Designing a minibinder against a heptose bisphosphate phosphatase

The target was D,D-heptose 1,7-bisphosphate phosphatase from Ferroplasma. The binding site lay mostly on its loops, where several tyrosines sat among acidic and basic side chains.

Target sequence: MAGKRKAVFVDRDGTLNYDTGYTHKLSDLKIYDDIIPILKEYYDQNYIIIVVTNQSGIGREYYTVEDMEAFNNKLAEELMKYGVKIEEFFYCPHLPDQGCKCRKPGTGMIEEAAKKYNIDIKNSVVIGDRTSVDGTMARKLGIKFIKVHGYD

Starting binder, 64 residues: QRDLERFTSMADLFEFGRREVREVLSGDPDAEQEIIFRLHNAKSIEEQRRILREFRRAYPGLLQ

Helix 3 of the starting binder ran along target residues Asp19 to Tyr22, reaching target Arg60 and Arg103 at one end and target Asp28 at the other. Helix 2 faced target Tyr18, Asp129 and Tyr151. All structures and binding outcomes described here came from computational prediction, and none was measured in an experiment.

Each mutant was made from the best design so far, called the parent, and compared with it. Edits always refer to binder positions.

1. H40K came out far behind in the prediction and was dropped. Binder His40, on helix 3, had rested against target Thr20 and Asp28 and formed a hydrogen bond with the latter. With lysine there, the binder could not be placed reliably. A positive charge beside an aspartate looks attractive, but the long, flexible lysine may have lacked the geometry this spot required.

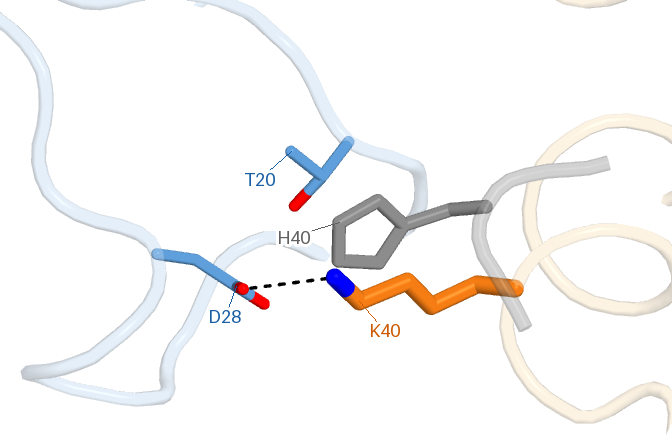
H40K near target Thr20 and Asp28, with the old side chain in gray, the new one in orange and target residues in blue. Only one of the repeated predictions is pictured each time, with dashes for its possible hydrogen bonds; a bond that most other predictions lack is treated as absent in the text.

2. E23R+I36L was predicted to bind more tightly and became the parent. Position 23, on helix 2, made no lasting target contact as either glutamate or arginine. On helix 3, binder Ile36 had touched target Thr20 and Gly21, whereas leucine touched only Gly21. These contacts did not explain the gain, and neither edit was tested alone.

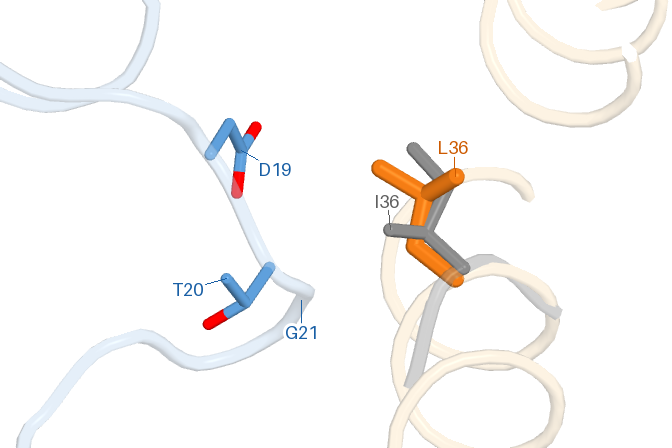
I36L beside target Asp19, Thr20 and Gly21.

3. For E15D+D30S, predicted affinity was lower, and the parent was kept. Position 15, on helix 2, had no stable contact in either parent or mutant. Binder Asp30, at the start of helix 3, had formed salt bridges with target Arg60 and Arg103, hydrogen-bonded to Ser56 and leaned on Pro96. Serine only grazed this patch, and binder Arg22 and Glu34 lost their packing against target Tyr62 in the case of Glu34 and Arg130 in the case of Arg22. Removing a negative charge from beside two arginines was the likeliest cost.

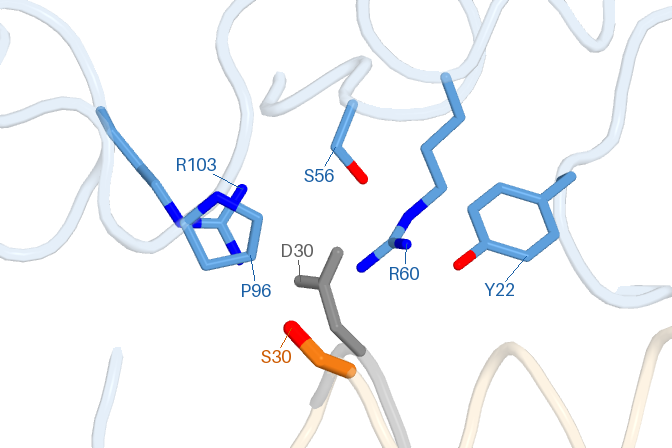
D30S with target Tyr22, Ser56, Arg60, Pro96 and Arg103.

4. F37Y left predicted binding about the same and was not adopted. Both rings, projecting from helix 3, lay against target Gly21 and Tyr22. The added hydroxyl found no hydrogen-bond partner on the target, which suggested that the ring itself supplied the useful contact.

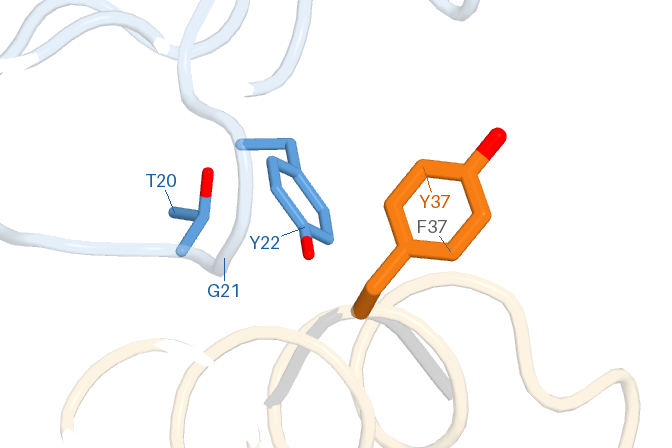
F37Y next to target Thr20, Gly21 and Tyr22.

5. R22E was computed to be unfavorable, so the parent stayed. Binder Arg22, on helix 2, had made a salt bridge with target Asp129 while lying against target Arg130 despite their shared charge. Glutamate put a negative charge near Asp129, probably turning attraction into repulsion. Elsewhere, binder Arg23 gained contact with target Tyr151, and binder Glu34 stopped packing against target Tyr62.

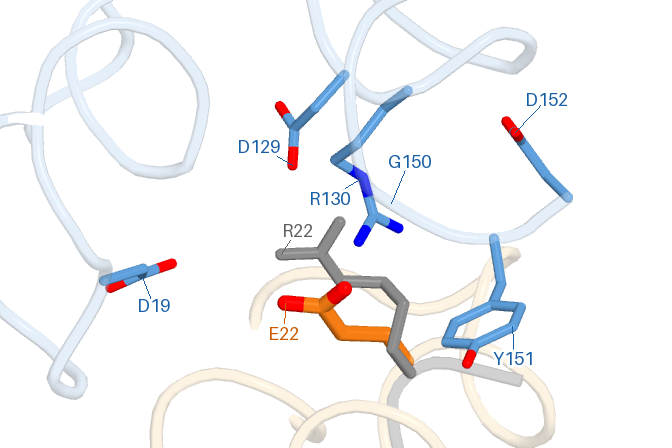
R22E among target Asp19, Asp129, Arg130, Gly150, Tyr151 and Asp152.

6. E15I+R18M+P29Y was predicted to bind much more weakly and was discarded. On helix 2, Ile15 stayed out of steady contact, while Met18 settled against target Tyr151, which arginine had only brushed. In the binder's loop before helix 3, Tyr29 met target Arg130 just as proline had. Binder Glu34 again lost its packing with target Tyr62. Such modest changes did not account for so large a drop, although losing proline's rigidity may have contributed.

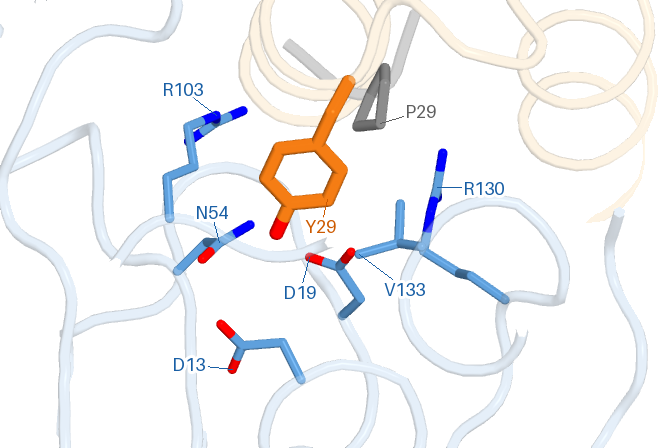
P29Y with target Asp13, Asp19, Asn54, Arg103, Arg130 and Val133.

7. With F14T+D30L, predicted affinity was far lower, and neither edit was kept. Binder Phe14, on helix 2, had only skimmed target Asp19 and Thr20, whereas binder Asp30 had paired with target Arg60 and Arg103. The mutant had no dependable binding arrangement. Leucine cannot replace those salt bridges, which fitted mutant 3, but removing the large phenylalanine could also have disturbed the binder's fold.

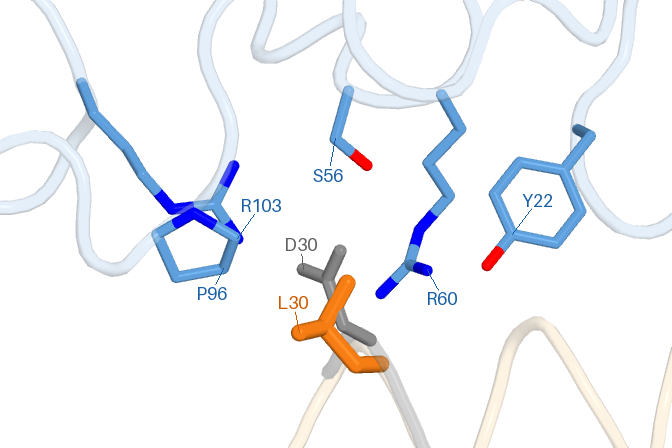
D30L near target Tyr22, Ser56, Arg60, Pro96 and Arg103.

8. R19E came out ahead in the prediction and was carried forward. On helix 2, arginine had simply rested on target Tyr151, while glutamate formed a hydrogen bond with it. Binder Arg23 and Ser26 also came to lie against that tyrosine, and binder Arg18 against target Tyr18. In exchange, binder Arg22 stopped packing against target Arg130, and the hydrogen bonds from binder Ser26 and Asp30 to target Ser132 and Ser56 disappeared. The interface seemed to have resettled profitably around Tyr151.

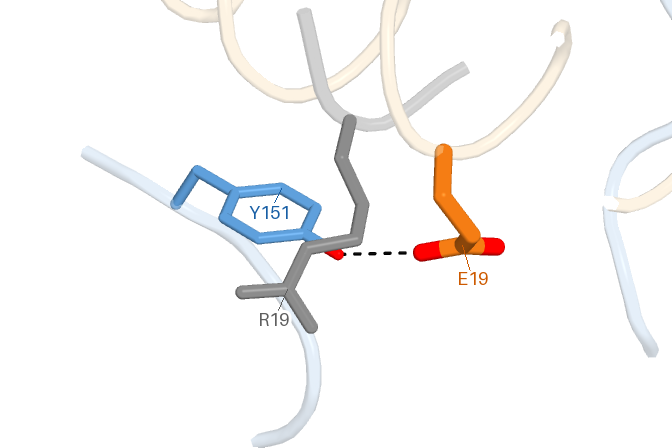
R19E beside target Tyr151.

9. E32Q+F37Y+H40N, all on helix 3, was computed to be favorable and became the parent. Binder Glu32 had made a salt bridge with target Arg130 but sat near the negative target Asp19. Glutamine held Arg130 through a hydrogen bond, plausibly without that repulsion. Binder Tyr37 kept the ring's contacts with target Gly21, Tyr22 and Tyr62. Binder Asn40 preserved the hydrogen bond to target Asp28 while giving up histidine's packing. F37Y had been neutral in an earlier parent, which pointed toward the other two edits without separating them.

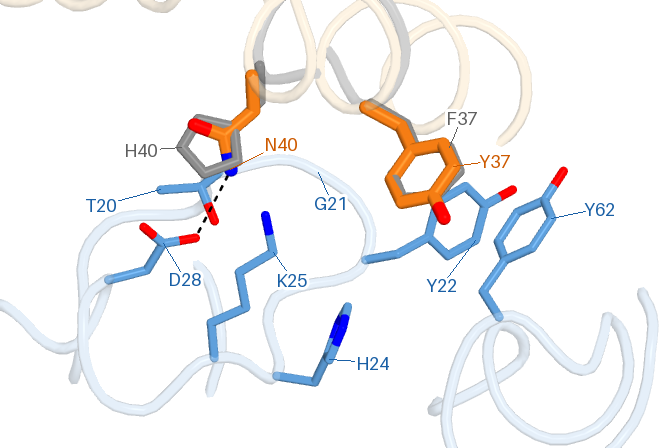
F37Y+H40N with target Thr20, Gly21, Tyr22, His24, Lys25, Asp28 and Tyr62.

10. R22H+D30S+E34R fell far behind in the prediction and was set aside. The edits removed the binder's side of three salt bridges: Arg22 to target Asp129, Asp30 to target Arg103, and Glu34 to target Arg60. Glu34, on helix 3, had also hydrogen-bonded to target Tyr22 and Tyr62. No trustworthy complex emerged, so the new contacts were unknown, but lost charge complementarity was a reasonable explanation.

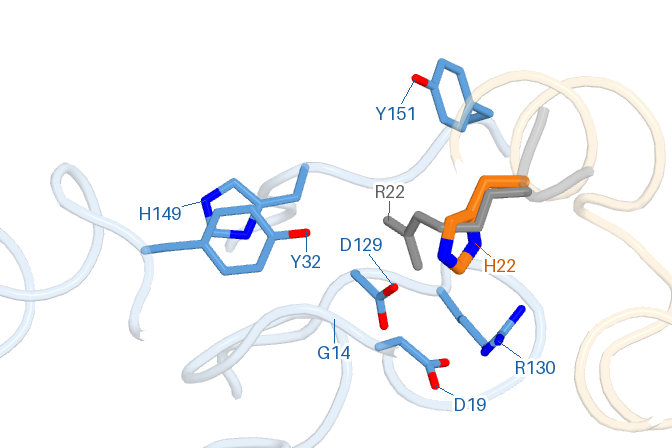
R22H, laid onto the parent's pose, with target Gly14, Asp19, Tyr32, Asp129, Arg130, His149 and Tyr151.

11. Predicted affinity was much lower for Q33I+L36Q, and the parent stood. Binder Gln33, on helix 3, had hydrogen-bonded to target Asp19 and to the backbone of target Tyr22. Isoleucine lay against target Gly21 and Tyr22, but its side chain could form neither bond. Binder Gln36 hardly reached the surface where leucine had covered target Gly21, and binder Glu34 lost its hydrogen bond to target Tyr62. Swapping the polar and nonpolar roles may have mismatched both positions.

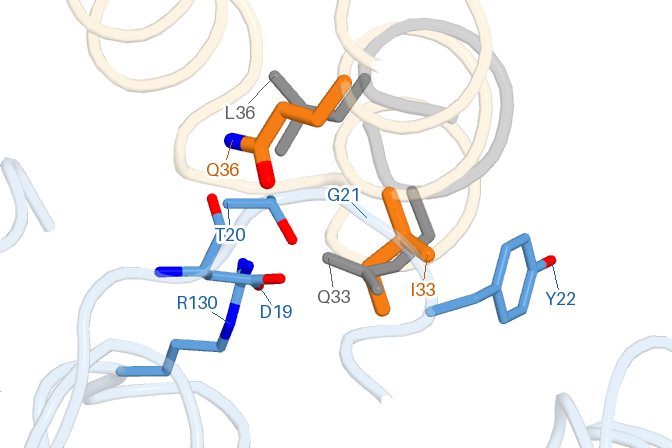
Q33I+L36Q near target Asp19, Thr20, Gly21, Tyr22 and Arg130.

12. R22E+S26H was computed to be strongly unfavorable and was not retained. Binder Glu22 lost arginine's salt bridge to target Asp129 and sat near another acid, target Asp19. In the binder's loop, Ser26 had touched only target Tyr151, whereas histidine also reached Asp129, Arg130 and Gly150 and added hydrogen bonds involving backbone atoms. Binder Leu36 gained contact with target Asp19, but binder Gln33 lost its hydrogen bond to it. The added contacts apparently failed to offset the charge reversal, and histidine may have carried its own cost.

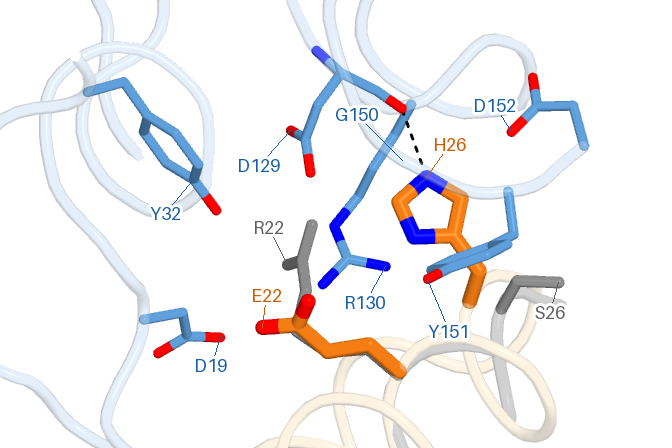
R22E+S26H with target Asp19, Tyr32, Asp129, Arg130, Gly150, Tyr151 and Asp152.

13. N40I was predicted to bind far more weakly and was rejected. Binder Asn40 had hydrogen-bonded to target Asp28, which an isoleucine side chain cannot do, and the mutant's placement on the target was uncertain. Together with mutant 1, this suggested a need for a compact hydrogen-bond donor, which neither a hydrophobic group nor a long cationic chain could replace.

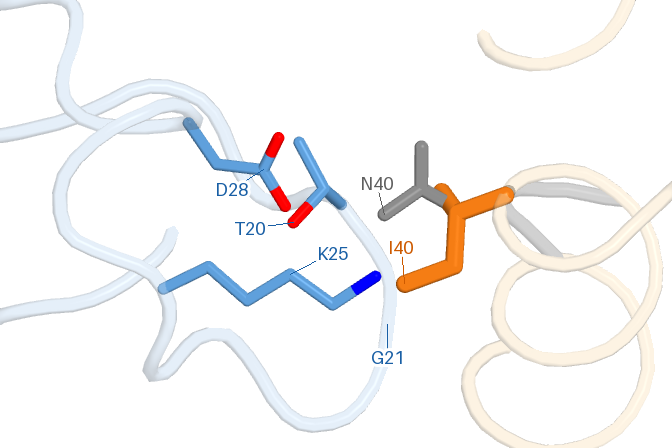
N40I, superimposed on the parent's pose, near target Thr20, Gly21, Lys25 and Asp28.

14. E34Y+N40D came out far behind the parent in the prediction and went no further. It yielded no reliable bound structure. Tyrosine could not reproduce the salt bridge from binder Glu34 to target Arg60, and might have crowded target Tyr22 and Tyr62. Aspartate at binder position 40 replaced a donor with a negative charge that would be expected to repel target Asp28. Either edit could have been responsible.

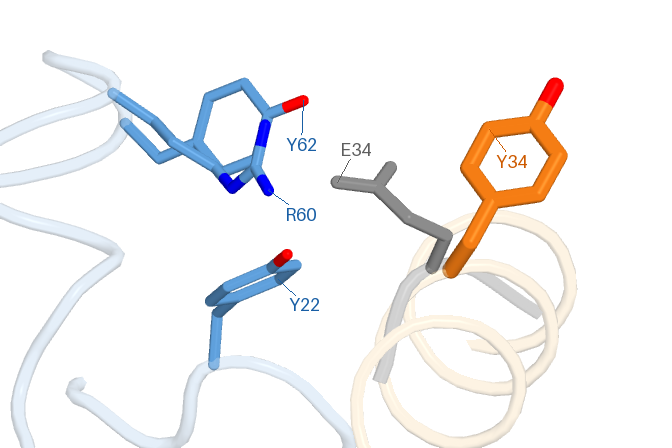
E34Y, laid onto the parent's pose, beside target Tyr22, Arg60 and Tyr62.

15. R18K+R23L+E34D had much lower predicted affinity, leaving the parent in place. Binder Lys18 traded arginine's contact with target Tyr18 for a hydrogen bond to the backbone of target Asp19. Binder Leu23 still touched target Tyr151, but binder Arg22 and Ser26 no longer did. The shorter binder Asp34 held target Tyr22 but lost Tyr62 and Arg60, the latter pairing with binder Asp30 instead. Glutamate's reach may therefore have mattered, though the helix 2 edits could share the blame.

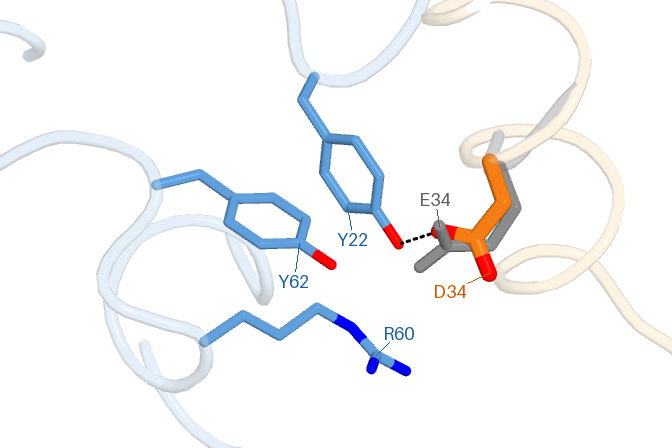
E34D with target Tyr22, Arg60 and Tyr62.

16. E15F+P29W was predicted to bind more weakly and was dropped. Binder position 15 still had no steady partner, and Trp29 lay against target Arg130 as proline had. Nearby, binder Asp30 lost target Pro96 and Arg103, and binder Gln32 lost its hydrogen bond to target Arg130. Binder Arg22 gained a salt bridge with target Asp19, and binder Glu34 gained packing with target Tyr62. The bulky tryptophan may have displaced the start of helix 3.

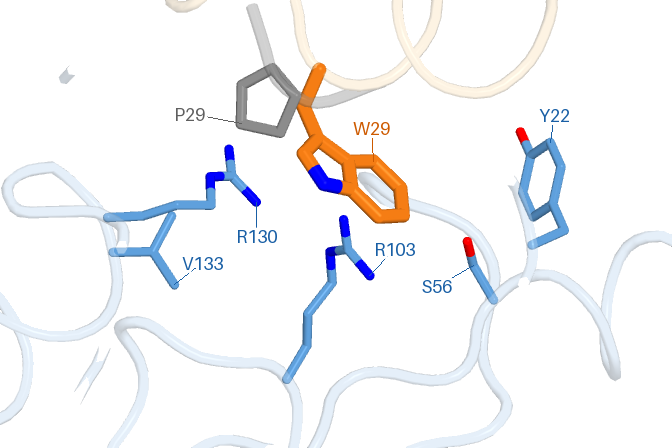
P29W among target Tyr22, Ser56, Arg103, Arg130 and Val133.

17. R18V+E19L+Y37L was computed to be highly unfavorable and was not adopted. In the parent, binder Arg18 had rested on target Tyr18, binder Glu19 had hydrogen-bonded to target Tyr151, and binder Tyr37 had covered target Gly21, Tyr22 and Tyr62. The mutant could not be positioned with confidence. Aliphatic replacements probably weakened the hold of one or both helices, but their separate effects were unknown.

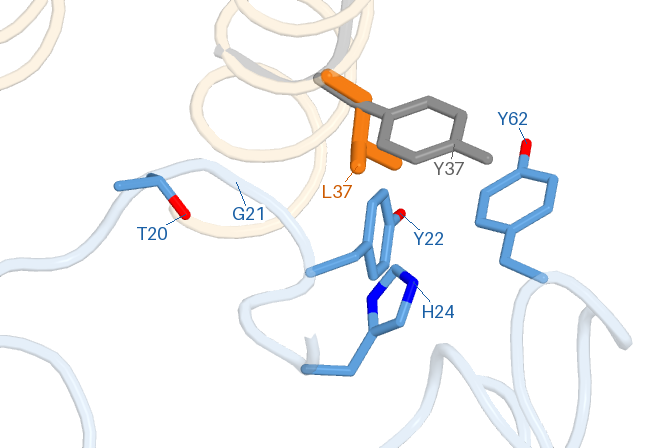
Y37L, overlaid on the parent's pose, with target Thr20, Gly21, Tyr22, His24 and Tyr62.

The best design overall was mutant 9, which carried R19E+E23R+E32Q+I36L+F37Y+H40N. It came out far ahead of the starting binder in the prediction, and its interface was modelled with confidence.

Final binder: QRDLERFTSMADLFEFGREEVRRVLSGDPDAQQEILYRLNNAKSIEEQRRILREFRRAYPGLLQ

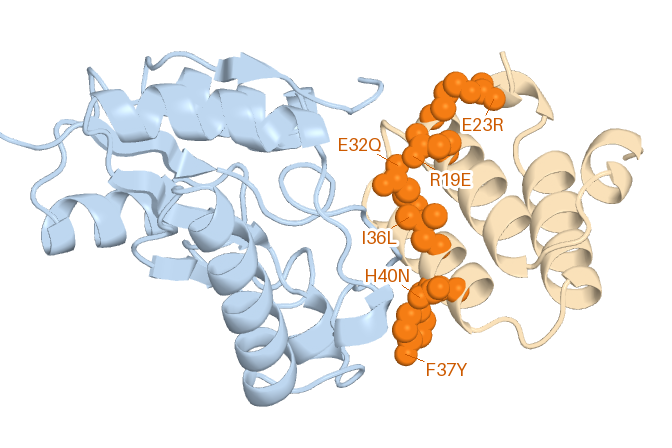
The final complex, with the target in pale blue, the binder in pale orange and side chains that differ from the start as orange spheres.

For this target, the predictions favored a helix 3 that combined packing with well-placed polar groups. Binder Leu36 and an aromatic ring at position 37 covered the surface around target Gly21, while binder Gln33 hydrogen-bonded to target Asp19 and Tyr22. Acids at binder positions 30 and 34 matched target Arg103 and Arg60, with glutamate at 34 also reaching target Tyr22 and Tyr62. Neutral glutamine suited binder position 32, between opposite target charges. Binder position 40 did best with a compact donor for target Asp28, either asparagine or histidine.

On helix 2, the predictions favored binder Arg22 opposite target Asp129, and binder Glu19 hydrogen-bonded to target Tyr151, with binder Arg22, Arg23 and the loop residue Ser26 gathered around that ring. The clearest things to avoid, each tested alone, were glutamate at binder position 22 and lysine or isoleucine at 40. Combined edits also argued, less directly, against removing the acids at 30 and 34, shortening Glu34, making position 33 hydrophobic, or replacing binder Pro29 with a large aromatic residue.